# Fitting a minibinder to a helix-and-loop surface

A surface that mixes nonpolar side chains, charges and exposed backbone poses a chemical problem: a binder must cover the greasy parts without stripping water from polar groups and leaving them unpaired. The site considered here, on a flavin-nucleotide-binding protein from Actinomycetota, spreads all three across helices and a loop.

Target sequence: MSDQPRAGRRARRTDVRRLPELQVHDVATLHAILDEALHASVGIQVDDQPFVLPMACARDGDHLLLHGSTGSRLMRALASGAAVCVSVTHLDGLVYARSAFESSMRYRSATVLGTATEVPAPDRLRALEVLTEHLLPGRWAELRTPLPKELAATSVLRVPLDEWSVKVSTGFSEDPDEDLHQRVWAGVVPLRTVLDAPVDAPDLDPGLPAPAHVRERRLPG

Starting binder, 92 residues: MSFADALNDAFDRALASGELTESEREALEEYQEELQESRKQLGEEEFKEYVTAIAADAARKAGSDLTEDDLAGMPHEELGATFVKFAIVQIV

Computed backbone of the complex, before any changes:
């Protein structure tokens, strides 16, 4: 296979450059990757130093909501309109090839570039509901309404889903023909994330069972 | 009368009612203080929208038939009284 011409490193900052055949342009795939994710890695640069913060995430239409600790220097930079890179990756398998070079992983990855802004106070309760229902489906209705002091202490960021890329890698190793005769196992070991049985809080009143939306919950995959 | 004034009046009436335990009264006073702080940071319409969203969520969780549209359309005194009623239910 001949080498493909490289795009300039700054021509399109969302272009997939290595193995561009893995890039997916379908927004429905972007939404599926984000909707399956409970958290994201959020990159920001402050004073020429890159930082990566883990944040809870939930898609709300054509925006991604993000939530993390407030009051830090980095959180204030995010809330003031910082440029960010948001990354979500699902690892779906380990690909064992007949060479180390061809060994890889199955994955679905999304990168979103944009500007983070803070959700205004009048919209904060709904944003918190969206995040809570994403993380804990069915839970919001059973919880008391957040207190004003809790809402005042809550910061939710949003990033528009305008500039993004998706890369998906599936299948088996693509070993060259000369390696097919090697007497070494090749294949895929699937990876899955699962929920185990709920564990009661140590301070729970006796005889208060986990509700059905907890006991019956399954993750995709 | 502004919505903020109507809301504070509703809190003051509930606190003066004699129907709350000391602990409930303290919790309600704290609630009022936090909303007064929010008012300093929001314009009049934003503050009303903020309180209306909280009231609507509390109403749904209490099994009330009041919708968000019903709440948004109330006169200021009625919305304030309704909010405080749900705040007390949550405290008790």
């Amino acid at each position: 296979m001949s080498d493909q011409p490289r795009a300039g490193r700054r021509a399109r900052r969302t272009d997939v450059r290595r193995l561009p055949e893995l890039q997916v342009h379908d927004v429905a795939t972007l939404h599926a990757i984000l909707d399956e994710a409970l958290h994201a890695s959020v990159g920001i640069q402050v004073d020429d130093q890159p930082f990566v913060l883990p944040m809870a995430c939930a898609r709300d239409g054509d925006h991604l909501l993000l939530h993390g600790s407030t009051g830090s220097r980095l959180m204030r930079a995010l809330a003031s309109g910082a440029a960010v890179c948001v990354s979500v990756t699902h690892l779906d398998g380990l690909v064992y090839a007949r060479s180390a070079f061809e060994s890889s992983m199955r994955y679905r990855s999304a990168t979103v570039l944009g500007t983070a802004t803070e959700v205004p106070a009048p919209d904060r309760l709904r944003a918190l509901e969206v995040l809570t229902e994403h993380l804990l489906p069915g839970r919001w209705a059973e919880l008391r309404t957040p207190l004003p002091k809790e809402l005042a202490a809550t910061s939710v960021l949003r990033v528009p889903l305008d500039e993004w890329s998706v890369k998906v890698s599936t299948g088996f190793s693509e070993d060259p023909d000369e390696d097919l005769h090697q007497r070494v196992w090749a294949g895929v070991v699937p990876l899955r994330t699962v929920l185990d049985a709920p564990v009661d809080a140590p301070d729970l009143d006796p005889g208060l069972p986990a509700p059905a939306h907890v006991r019956e919950r399954r993750l995709p995959g | 009368m502004s919505f903020a004034d109507a809301l504070n009046d509703a809190f003051d009436r509930a606190l003066a009612s004699g129907e709350l335990t000391e602990s409930e009264r303290e919790a309600l006073e704290e609630y009022q203080e936090e909303l007064q702080e929010s008012r300093k940071q929001l314009g009049e319409e934003e503050f009303k929208e903020y309180v209306t969203a909280i009231a609507a969520d509390a109403a749904r969780k209490a099994g009330s038939d009041l919708t968000e549209d019903d709440l948004a359309g109330m006169p200021h005194e009625e919305l304030g009284a309704t909010f405080v009623k749900f705040a007390i239910v949550q405290i008790v």

Every structure and binding effect below comes from a computational model and has not been measured.

The binder's second helix lies against target residues L147 to K149. Its third runs from target A121 and P122 toward W140 and the L143–T145 loop segment, which its fifth also reaches. Each variant is compared with its parent, the best design so far.

## 1. R13E

This substitution reverses a charge on the binder's first helix, where R13 has no steady contact with the target. Predicted affinity is essentially unchanged, and the parent stays. E13 finds no partner either, so the position probably lies too far from the interface to matter.

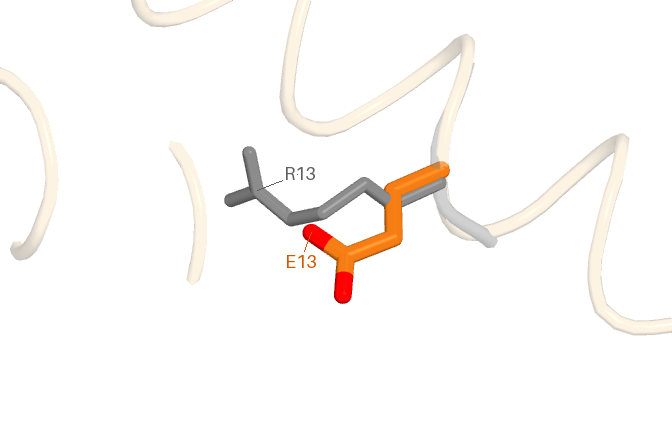
R13E, with the old side chain gray and the new one orange; target residues, blue in other close-ups, are too distant to be drawn. Only one of the repeated predictions is pictured each time, with dashes for its possible hydrogen bonds; some don't hold up in repeat predictions, and the text doesn't count them.

## 2. L35V

Binder L35, on the second helix, rests against target P148. With valine in its place, the modelled interaction gets weaker, so leucine is kept. The variant cannot be placed reliably on the target. Valine is shorter and branches close to the backbone, which may make it a poorer match for the proline ring.

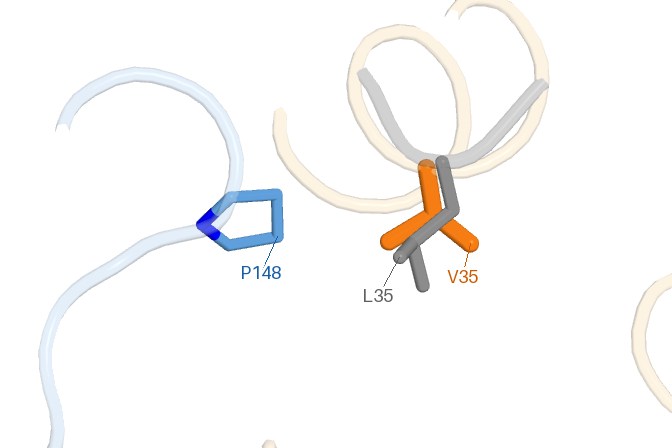
L35V laid onto the parent's pose, with target P148.

## 3. E34G

Glycine removes the side chain of binder E34, which lies against target P148 and K149. The substitution is predicted to be harmful and is dropped. No dependable binding arrangement emerges. Glycine has no β-carbon to offer those residues, and its flexibility may also loosen the second helix.

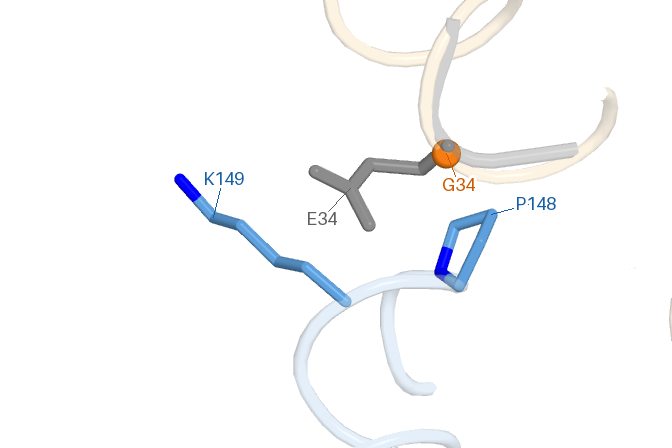
E34G laid onto the parent's pose, with target P148 and K149.

## 4. K61Y

Tyrosine replaces K61 on the binder's third helix. The lysine hydrogen-bonds to the backbone of target W140 and L143, and lies along both residues and A141. Predicted affinity falls sharply, and K61 stays. The variant's position on the target is uncertain. Lysine's flexible chain ends in an ammonium group that can serve several carbonyl oxygens at once, an arrangement a rigid phenol probably cannot copy.

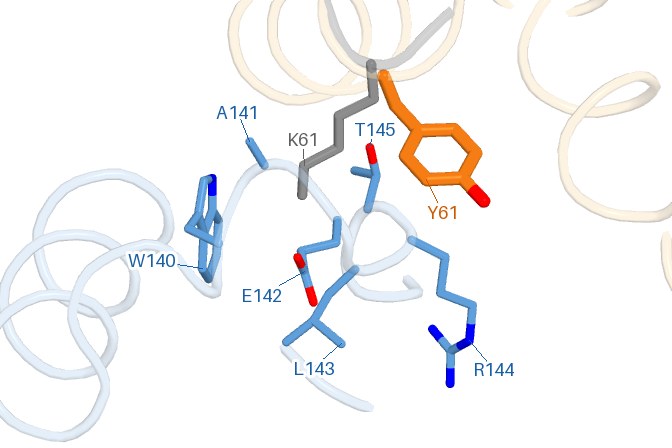
K61Y laid onto the parent's pose, with target W140 through T145.

## 5. E49L

Binder E49, on the third helix, only grazes target P122. Leucine here is predicted to improve binding, and this variant becomes the parent. L49 makes similarly marginal contact, so the contacts do not explain the gain. One possibility is that a nonpolar, helix-favoring residue sits more comfortably near the proline than a carboxylate does.

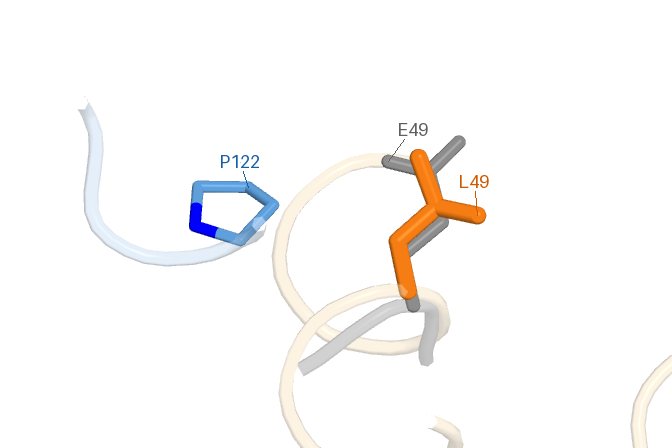
E49L beside target P122.

## 6. E46M

One turn away, binder E46 leans on the same target proline, P122. When uncharged methionine replaces it, predicted affinity falls, and the parent is retained. M46 still meets P122, but binder Y31 loses contact with target L147. Touching the proline is apparently not enough, and the acidic group may contribute something of its own.

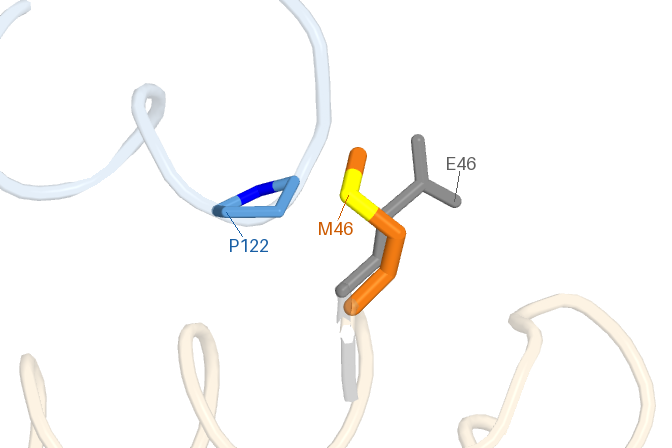
E46M beside target P122.

## 7. E46Y

Binder E46, in contact with target P122, now gives way to an aromatic ring. This is predicted to be severely damaging, so glutamate remains. There is no trustworthy pose from which to read new contacts. Like methionine, tyrosine removes the negative charge, and its rigid bulk may add a steric penalty.

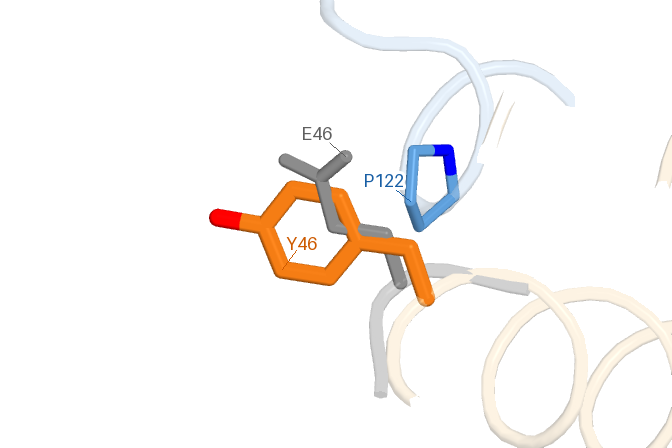
E46Y beside target P122.

## 8. K61N

Asparagine puts a short, neutral amide in place of binder K61, the hydrogen-bond donor to the backbone of target W140 and L143. The modelled interaction gets much weaker, and the variant is set aside. Its binding geometry is unresolved. Asparagine can donate hydrogen bonds too, which suggests that the site also needs lysine's reach, its charge or both.

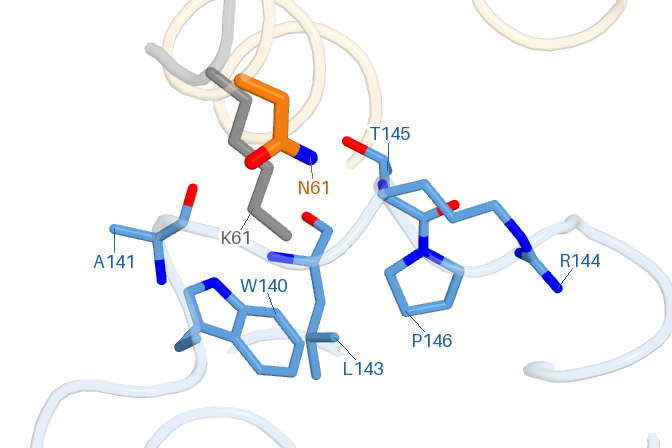
K61N laid onto the parent's pose, with target W140, A141 and L143 through P146.

## 9. A53F

Phenylalanine enlarges binder A53, a third-helix residue that lightly brushes target P122 and L125. The substitution is predicted to impair binding and is not kept. F53 does settle against P122, so a fuller contact need not be a favorable one. The ring may be too large to let the neighboring residues sit at their best.

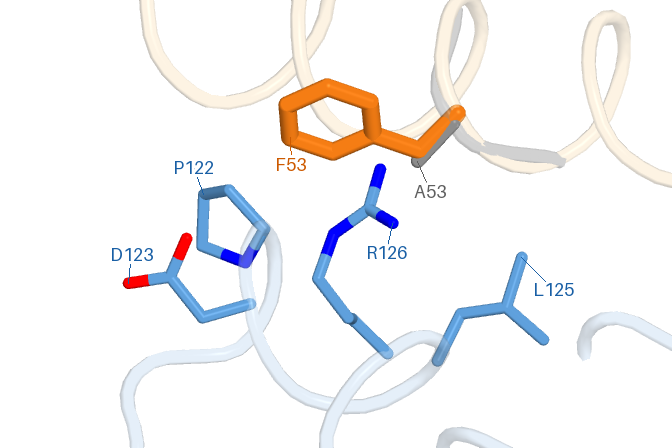
A53F with target P122, D123, L125 and R126.

## 10. K61W

Tryptophan offers a broad ring and an NH donor where binder K61 engages target W140, A141 and L143. Predicted affinity falls steeply, leaving the parent in place. The complex is too uncertain to assign contacts. Together with tyrosine and asparagine, this suggests that neither aromatic surface nor a neutral donor can stand in for a slender, positively charged side chain.

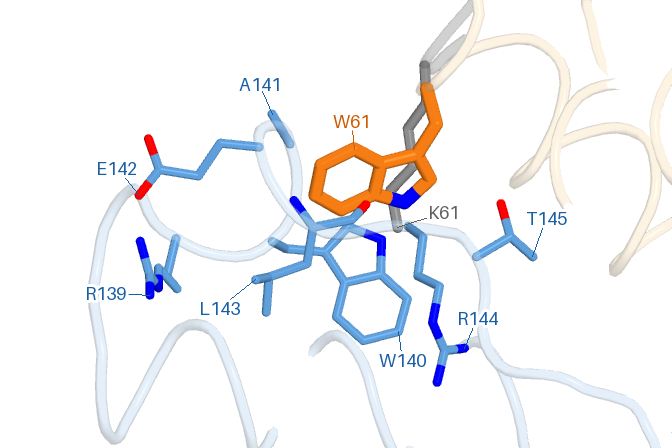
K61W laid onto the parent's pose, with target R139 through T145.

## 11. A58L

Binder A58, on the third helix, hydrogen-bonds through its backbone to target T145. With leucine here, the modelled interaction gets much stronger, and the parent now carries E49L+A58L. L58 keeps the hydrogen bond and also presses against T145. Threonine has a methyl group as well as a hydroxyl, and the longer side chain probably covers nonpolar surface that alanine cannot reach.

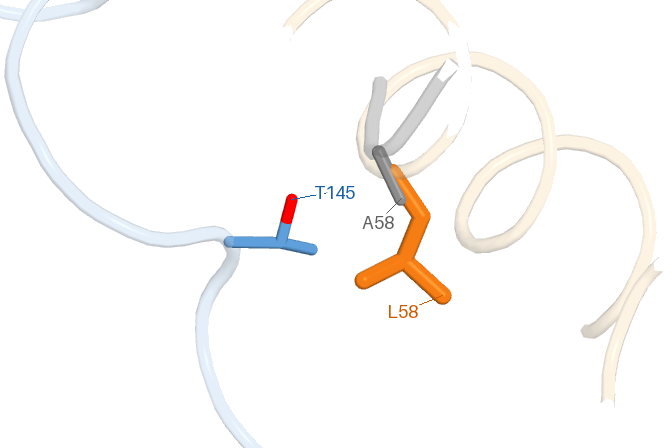
A58L beside target T145.

## 12. L35Y

Tyrosine takes the place of binder L35 against target P148. The change is predicted to be harmful, and leucine stays. Y35 still touches the proline, but binder E30 no longer nestles against target K149. Aromatic rings often pair well with proline, yet here the added bulk may nudge the second helix out of position.

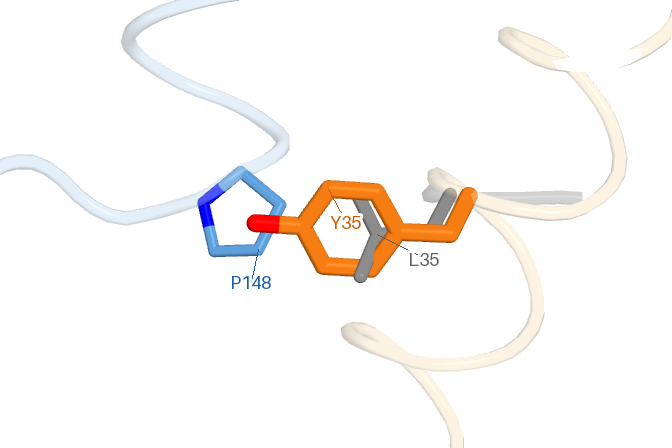
L35Y beside target P148.

## 13. E34A

Alanine trims binder E34, which contacts target P148 and K149, to a methyl group. Predicted affinity rises, making E49L+A58L+E34A the parent. A34 retains both contacts. Relative to the previous parent, binder Y50 gains contact with target L151, while binder E30 loses its packing against K149 but holds a salt bridge to it. Given the glycine result, the useful part of residue 34 appears to be its β-carbon, and removing the rest may allow a closer fit.

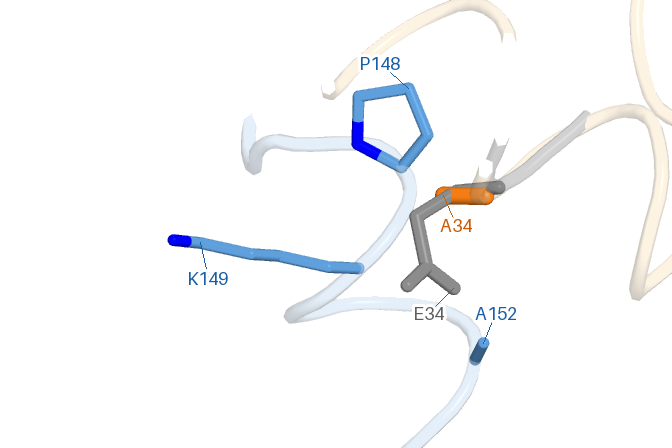
E34A with target P148, K149 and A152.

## 14. E46D

Aspartate shortens binder E46, beside target P122, while preserving its charge. It is predicted to be tolerated, with no advantage that would displace the parent. D46 still meets P122, and a salt bridge appears between binder R60 and target E129. The contrast with methionine and tyrosine points to a preference for an acid at 46, although no direct charged partner accounts for it.

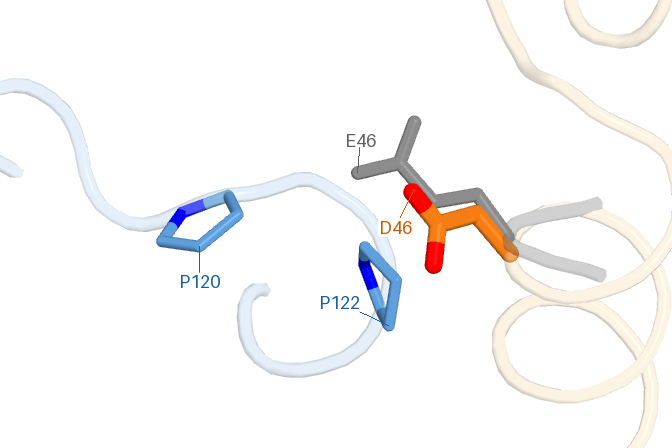
E46D with target P120 and P122.

## 15. Y31F

Binder Y31, on the second helix, covers target L147 and P148, and phenylalanine removes only its hydroxyl. Predicted affinity holds steady, so the parent keeps tyrosine. F31 covers the same pair, suggesting that the ring does the work. Binder R60 again pairs with target E129 without evident benefit.

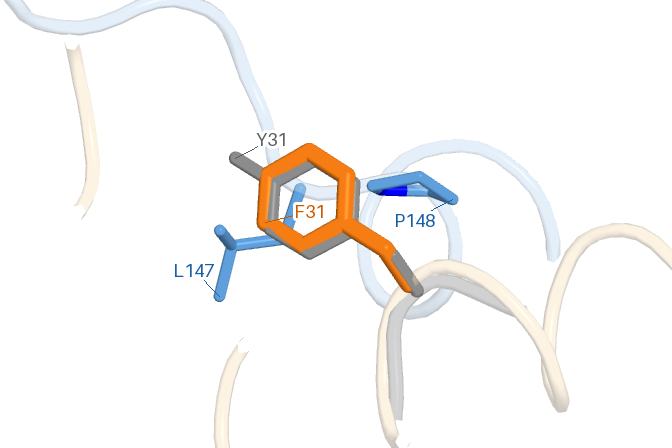
Y31F with target L147 and P148.

## 16. L35W

The largest side chain, tryptophan, replaces binder L35 at target P148. This is predicted to impair binding severely and is discarded. W35 reaches the proline, but the salt bridge from binder E30 to target K149 is lost. With valine apparently too short and both aromatics too bulky, the position seems to select for leucine's size and shape.

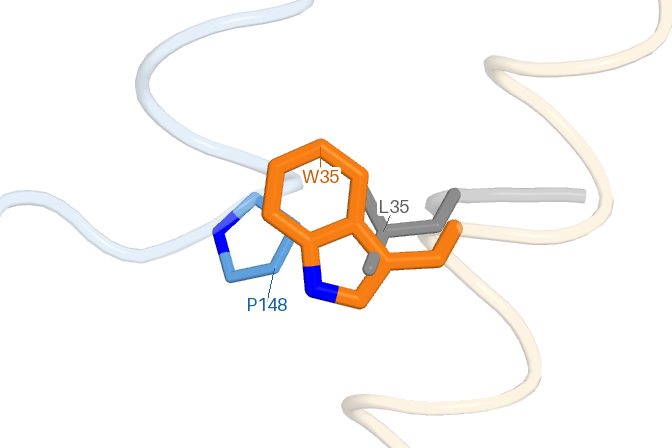
L35W beside target P148.

## 17. L58M

Binder L58 rests on target T145 and hydrogen-bonds to it through the backbone. Exchanging it for unbranched methionine is predicted to be harmless, though no better, and leucine is retained. M58 preserves both interactions. Sufficient nonpolar reach probably matters more here than exact shape.

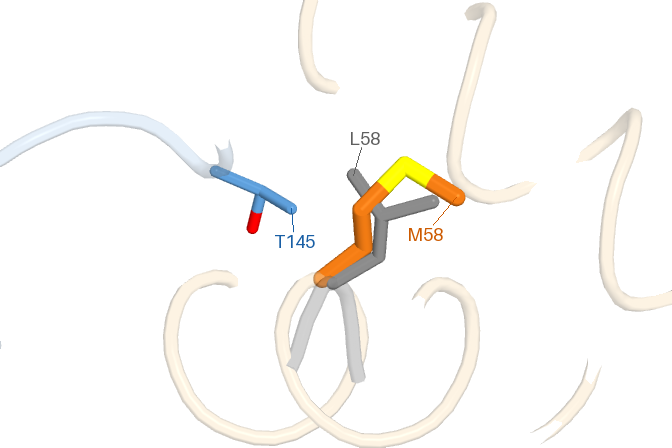
L58M beside target T145.

## 18. A34S

Serine adds a hydroxyl to binder A34, next to target P148 and K149. The modelled interaction is about as strong as before, and alanine stays. S34 touches both residues, while binder E30 regains its packing against K149. This fits the inference that position 34 suits a small side chain that still has a β-carbon.

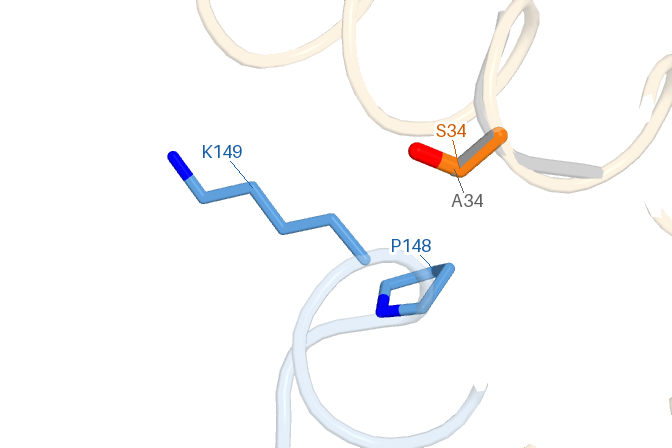
A34S with target P148 and K149.

## What the target wants from a binder

The best design is variant 13, E34A+E49L+A58L, which has a confidently modelled interface and is predicted to bind far better than the start.

Final sequence: MSFADALNDAFDRALASGELTESEREALEEYQEALQESRKQLGEEEFKLYVTAIAADLARKAGSDLTEDDLAGMPHEELGATFVKFAIVQIV

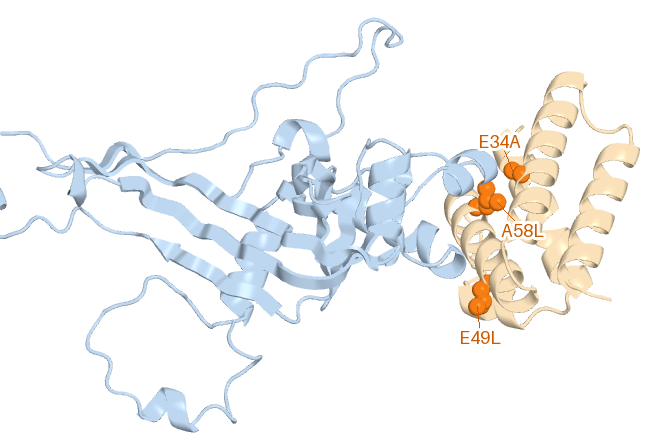
The final complex, with the target pale blue, the binder pale orange and the substituted side chains A34, L49 and L58 as orange spheres.

Along target W140 to T145, the predictions favor hydrogen bonds backed by nonpolar packing. They call for lysine at binder position 61, where aromatics and a short amide are very costly, and for leucine or methionine at 58. Binder D57 and Q90 also hydrogen-bond to this stretch, but no variant tests them.

Around target L147 to K149, the predictions favor careful sizing on the binder's second helix: tyrosine or phenylalanine at 31, alanine or serine at 34, and leucine at 35. They disfavor glycine at 34 and either valine or a large aromatic at 35.

Near target P122, they favor an acid at binder position 46 over methionine or tyrosine, leucine at 49 over glutamate, and alanine at 53 over phenylalanine. Across the site, the predicted gains come from modest aliphatic side chains in the places that suit them, whereas every aromatic tried in place of a nonaromatic residue lowers predicted affinity.